User: The target is large ribosomal subunit protein uL23c from Ceramiales.

Target sequence: MKKNNIENIIDLIKDPIITDKTTKNIENNVYYFNVQRKSNKENIKKAIEYIFNVEVKTVNTLNSSPKTKTVGKNKGNLTRYKKAIVKLKDGHRIKLFEDN

Starting minibinder: PVEDAMEAAIEFALEGKVEEYRESAARVRNRLYRAGLTRRNIRIIKKLFRLIKRLLKVLVRGEVSPEERAELRQMGRDILAEVREALQ

Model: All structures and binding effects here are computed, and would need experiments to confirm them.

User: What does p.Phe49Trp do to the binder?

Model: Phe49, in helix 3, rests against target Ile13, Asp15, Pro16 and Phe52. Predicted binding is reduced, so the starting design remains the baseline. Tryptophan reaches target Ile51 but leaves Ile13 and Asp15, suggesting that the larger ring fits less well.

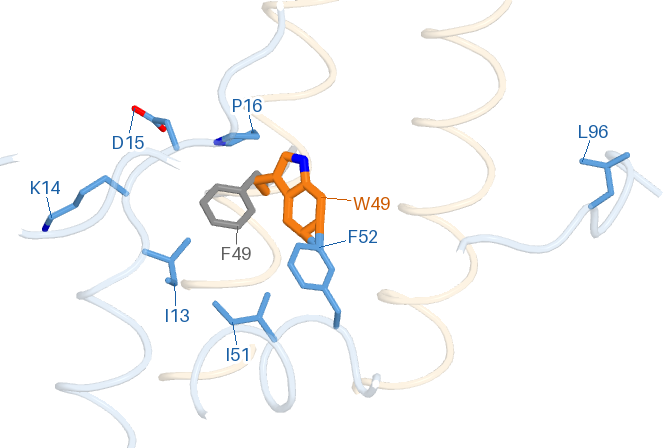
The p.Phe49Trp site, with the old side chain gray, the new one orange, and target residues including Pro16 and Phe52 blue. The close-ups each come from a single predicted structure, whose polar contacts are dashed; the discussion ignores those that don't recur across predictions.

User: And p.Arg29Met/p.Tyr33Arg, in helix 2?

Model: Arg29 hydrogen-bonds to the target backbone from Leu96 to Glu98, and Tyr33 touches target Thr23. Predicted binding is essentially unchanged. Methionine finds no lasting partner and Arg33 only grazes Thr23, but new contacts between binder Leu37 and target Thr19 and Asp20 may compensate.

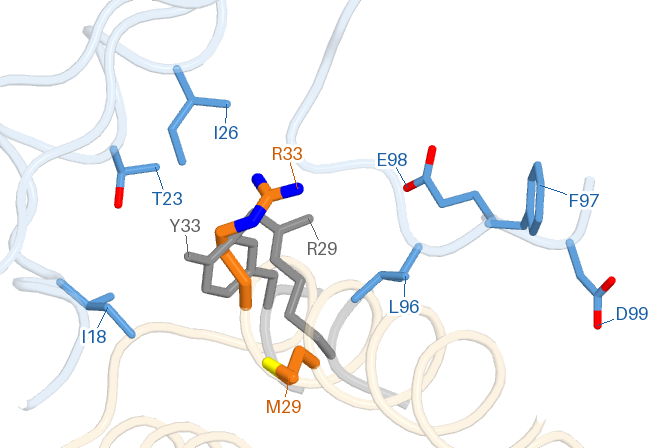
Mutations p.Arg29Met/p.Tyr33Arg with target Thr23 and Leu96 to Asp99.

User: What about p.Lys53His?

Model: Lys53, in helix 3, lies against target Ile10 and Ile51 and hydrogen-bonds to the Ile13 backbone. This design is predicted to bind worse. Histidine adds a bond to the Ile10 backbone but loses Ile51, so lysine's reach may matter.

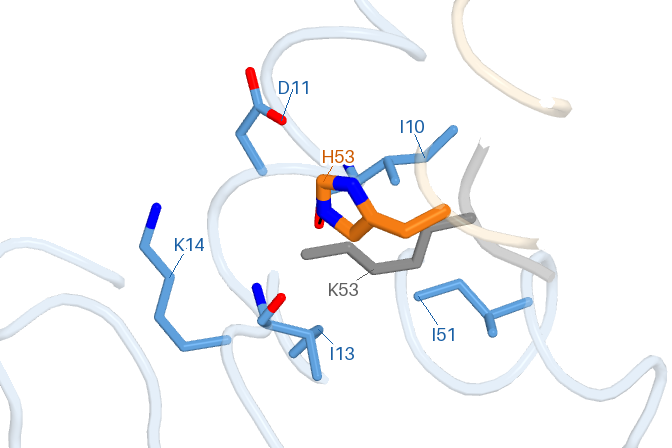
Mutation p.Lys53His with target Ile10, Ile13 and Ile51.

User: How does p.Glu23Trp/p.Leu37Glu fare?

Model: Glu23 in helix 2 forms a salt bridge with target Lys95, while loop residue Leu37 touches target Ile18. The pair is predicted to impair binding. Neither replacement holds a contact; losing the charge pair, the hydrophobic contact or both could be responsible.

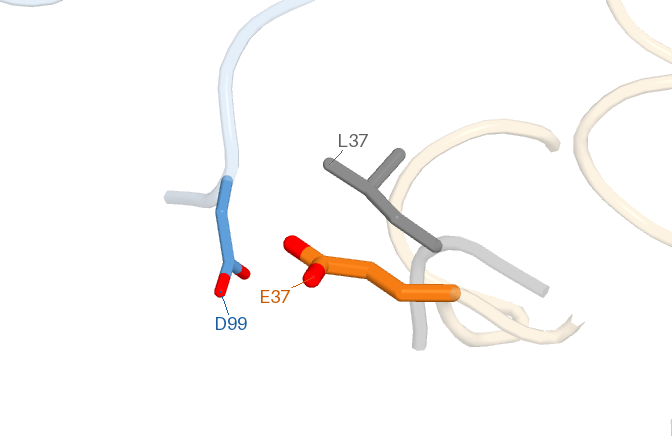
Mutation p.Leu37Glu with target Asp99, the old binder overlaid on the new pose.

User: What happens with p.Ile42Lys?

Model: Ile42, in helix 3, also touches target Ile18. The mutation is predicted to be harmless, but is not kept. Lysine preserves the contact, probably through its hydrocarbon stem, and adds a hydrogen bond to that residue's backbone.

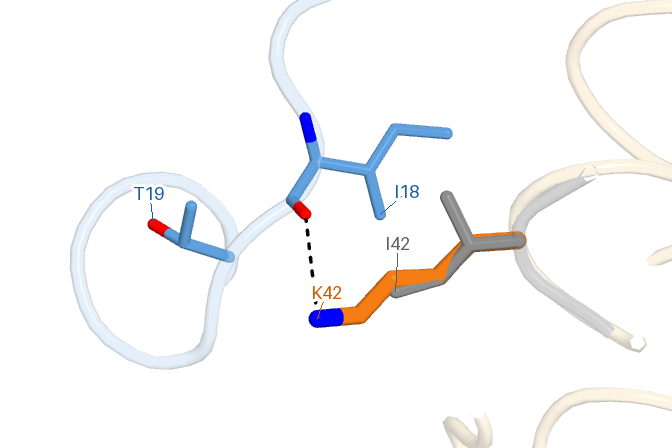
Mutation p.Ile42Lys beside target Ile18 and Thr19.

User: And p.Phe49Gly?

Model: This removes the ring lying between target Ile13, Asp15, Pro16 and Phe52. Predicted binding is greatly reduced. Glycine merely brushes target Leu96, probably leaving a cavity and perhaps loosening the helix.

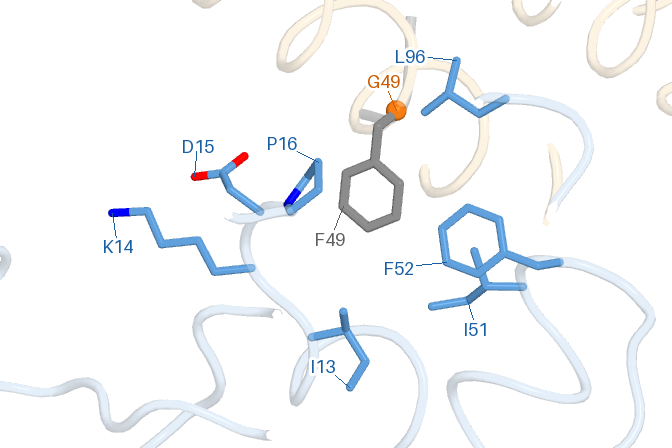
Mutation p.Phe49Gly with target Ile13, Pro16 and Phe52.

User: What does p.Glu19Tyr/p.Ala25Trp do?

Model: In helix 2, Glu19 pairs with target Lys95 and Ala25 just reaches target Leu96. The combination is predicted to be harmful. Neither aromatic ring settles on the target, so a salt bridge seems to be given up for little return.

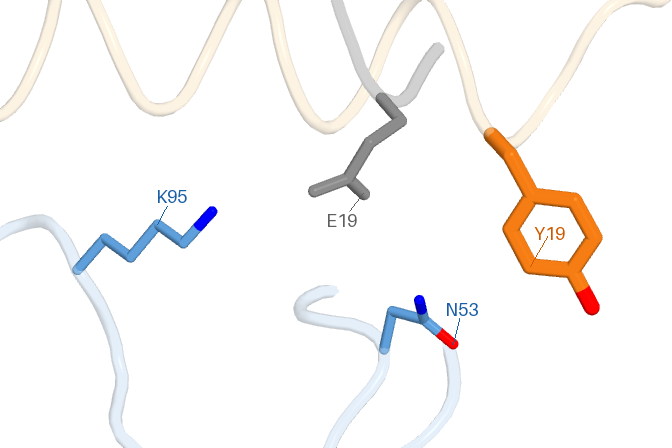
Mutation p.Glu19Tyr with target Asn53 and Lys95.

User: How about p.Ala26Met/p.Ile42Met?

Model: Ala26, in helix 2, touches target Lys95, and Ile42 meets target Ile18. The design is predicted to bind worse. The methionines keep those partners and Met26 adds target Phe52, but salt bridges from binder Glu23 and Arg61 disappear, which may outweigh the gain.

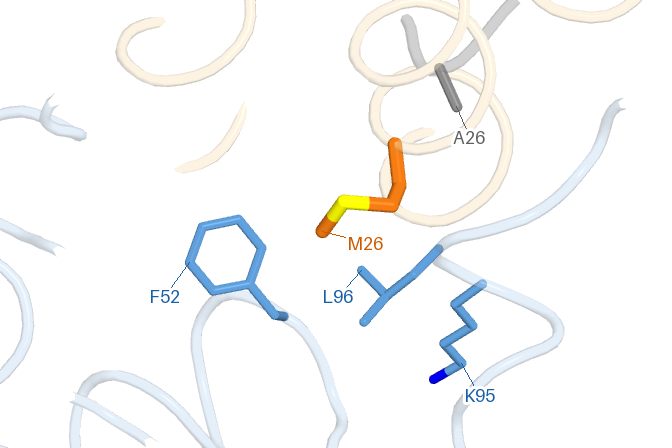
Mutation p.Ala26Met with target Phe52, Lys95 and Leu96.

User: And p.Ala26Tyr/p.Phe49Val?

Model: Ala26 adjoins target Lys95, and Phe49 covers the target patch around Pro16 and Phe52. Predicted binding is about the same, and the baseline stays. Tyr26 keeps Lys95, while Val49 contacts target Phe52 and Phe97. A smaller hydrophobic residue may suffice at 49, unless the tyrosine is offsetting a loss.

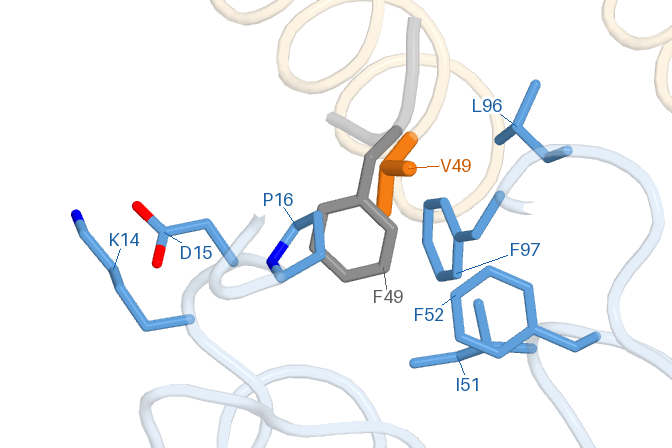
Mutation p.Phe49Val with target Pro16, Phe52 and Phe97.

User: What comes of p.Leu37His/p.Leu56Trp?

Model: Leu37 touches target Ile18, and Leu56 in helix 3 sits against target Tyr50 and Ile51. Predicted binding is reduced. His37 loses its contact, and although Trp56 adds target Ile10, binder Arg22 loses its hydrogen bonds to the Tyr50 and Ile51 backbone. Either mutation could account for the drop.

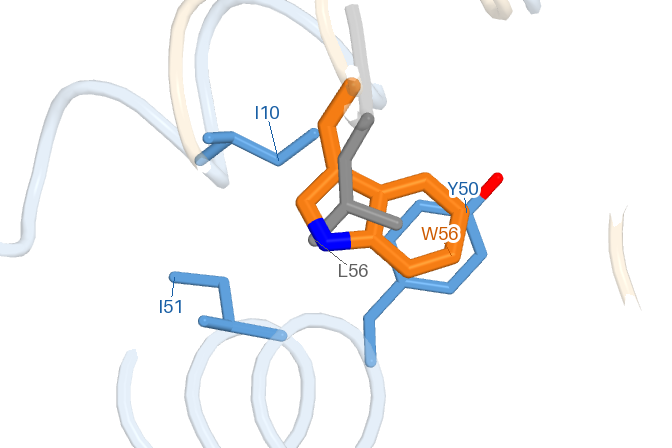
Mutation p.Leu56Trp with target Ile10, Tyr50 and Ile51.

User: What about p.Ile45Val/p.Leu56Phe?

Model: In helix 3, Ile45 meets target Ile18, and Leu56 meets target Tyr50 and Ile51. Together the mutations are predicted to impair binding. Valine retains Ile18, while phenylalanine trades Ile51 for target Ile10. Aromatic bulk may suit position 56 poorly, though neither ring is tested alone.

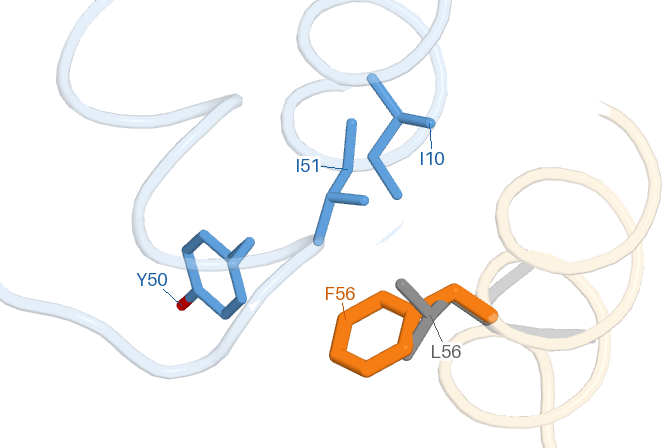
Mutation p.Leu56Phe among target Ile10, Tyr50 and Ile51.

User: And p.Ala5Glu/p.Val60Ala?

Model: Ala5, in helix 1, has no stable target contact; Val60, in helix 3, touches target Lys3, Ile6, Glu7 and Tyr50. Predicted binding is improved, and this becomes the baseline. Glu5 finds no partner, Ala60 only skims the target, and binder Lys57 gains packing against target Asp11. These contacts do not clearly explain the gain, and neither mutation can be credited alone.

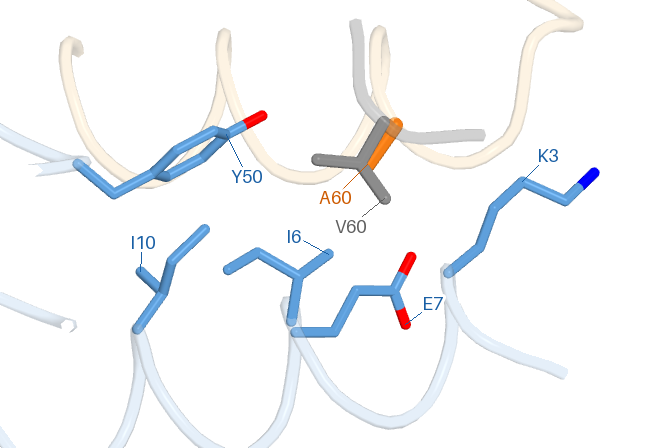
Mutation p.Val60Ala with target Lys3, Ile6, Glu7 and Tyr50.

User: How does p.Arg22Trp/p.Arg61His compare with that baseline?

Model: Arg22, in helix 2, bonds to the backbone of target Tyr50 and Ile51 and touches Phe52; Arg61, in helix 3, forms a salt bridge with target Glu7. Predicted binding is roughly unchanged, so neither is kept. Trp22 retains the Ile51 bond and reaches target Leu96, while His61 hydrogen-bonds to target Lys3 and Glu7, apparently an even trade.

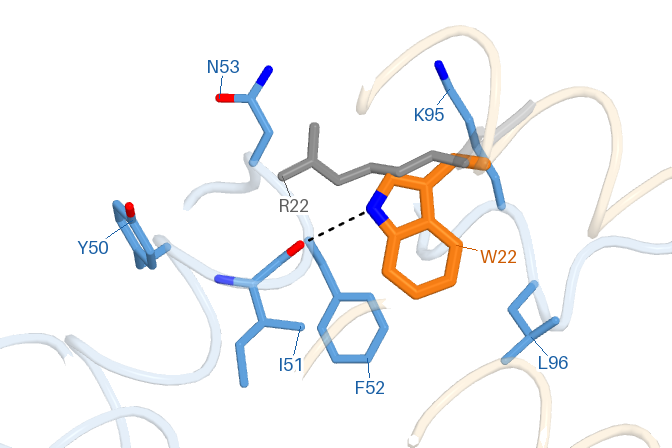
Mutation p.Arg22Trp with target Ile51, Phe52 and Leu96.

User: What does p.Tyr33Lys do?

Model: In this baseline, Tyr33 lies against target Asp99. The mutation is predicted to be helpful and is carried forward. Lys33 and binder Arg29 both form salt bridges with Asp99, and binder Asn30 bonds to the target's Glu98 backbone. Charge pairing probably helps, though placement seems to matter: the earlier Arg33, alongside Met29, makes no such bridge.

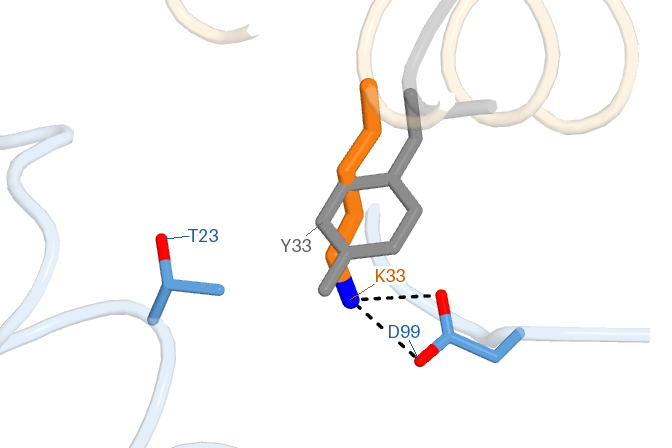
Mutation p.Tyr33Lys with target Thr23 and Asp99.

User: And p.Phe49His/p.Lys53Met?

Model: Phe49 occupies the target patch around Pro16 and Phe52, while Lys53 bonds to the target's Ile13 backbone. This design is predicted to bind far worse. The binder shifts, with His49 meeting target Pro16, Ile18 and Phe97, and Met53 taking over part of the old patch. A more polar ring and the lost hydrogen bond may both contribute.

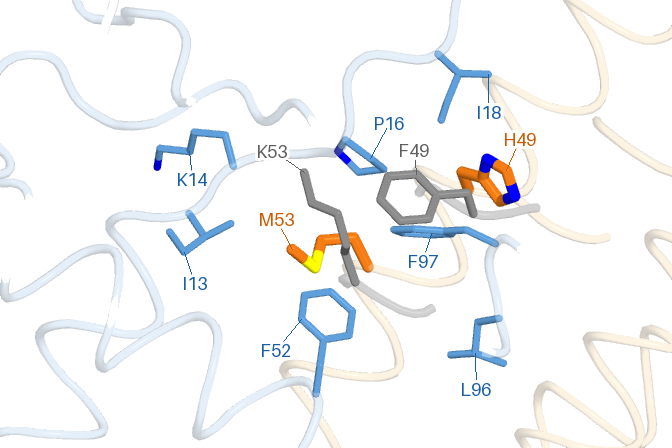
Mutations p.Phe49His/p.Lys53Met with target Ile13, Pro16 and Phe52, the old binder overlaid on the new pose.

User: What about p.Arg22Glu?

Model: Arg22 bonds to the backbone of target Tyr50 and Ile51 and touches Phe52. Reversing its charge is predicted to improve binding, and the mutation joins the baseline. Glu22 instead lies against target Lys95 and Leu96 and hydrogen-bonds to their backbone, while binder Glu19 loses its bridge to Lys95. A carboxylate can accept bonds from backbone amides, and the nearby positive lysine plausibly favors it.

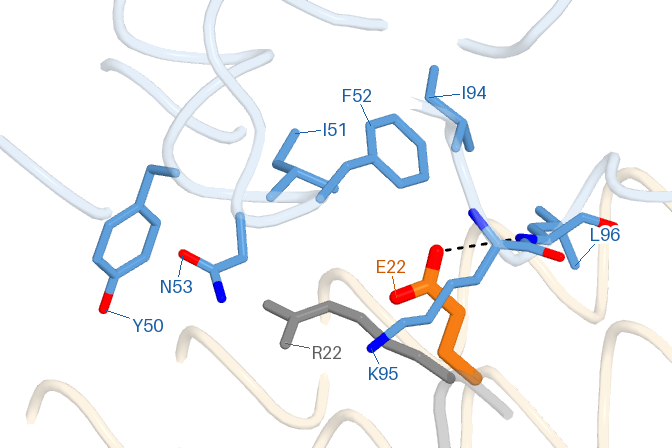
Mutation p.Arg22Glu with target Tyr50, Ile51, Lys95 and Leu96.

User: How does p.Asn30Gln fare?

Model: Asn30, in helix 2, bonds to the backbone of target Glu98 and touches Asp99. Predicted binding is reduced. Glutamine holds no contact, the binder shifts, and its Glu22 loses the bonds to the target backbone. The longer side chain probably misplaces the amide.

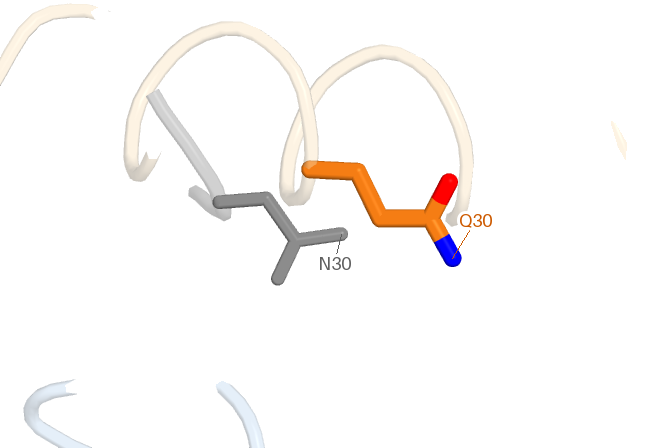
Mutation p.Asn30Gln, the old binder overlaid on the new pose, with no target residue near enough to draw.

User: Which design is best overall?

Model: The one carrying p.Ala5Glu/p.Arg22Glu/p.Tyr33Lys/p.Val60Ala is predicted to bind far better than the start, with a confidently modelled interface.

Final sequence: PVEDEMEAAIEFALEGKVEEYEESAARVRNRLKRAGLTRRNIRIIKKLFRLIKRLLKVLARGEVSPEERAELRQMGRDILAEVREALQ

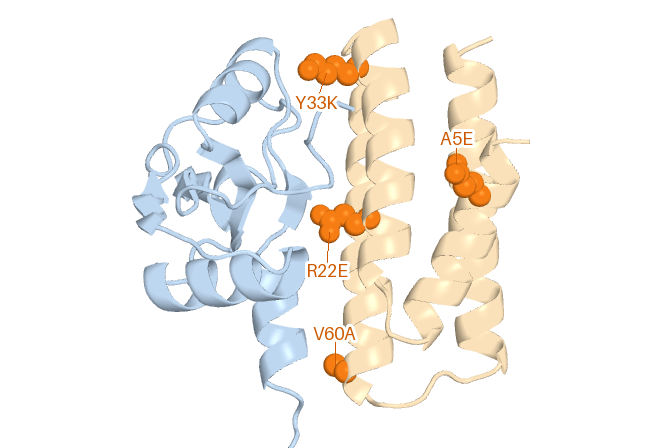
The final complex, with the target pale blue, the binder pale orange and mutated side chains as orange spheres.

User: What does this target want from a binder?

Model: The predictions favor a hydrophobic center on helix 3: phenylalanine at 49 against target Pro16 and Phe52, and leucine at 56 against target Tyr50 and Ile51. Binder Leu37, Ile42 and Ile45 surround target Ile18, with lysine tolerated at 42. Binder Lys53 reaches the target's Ile13 backbone, while binder Arg50 and Lys57 pair with target Asp15 and Asp11.

On helix 2, they favor polar side chains matched to the target's tail: glutamate at 22 and asparagine at 30 for backbone hydrogen bonds, and lysine at 33, beside Arg29, for target Asp99.

They disfavor glycine or tryptophan at 49, histidine at 53, glutamine at 30, and His49 combined with Met53. Aromatic rings at 56 and polar residues at 37 also look unfavorable, though that evidence comes only from paired mutations.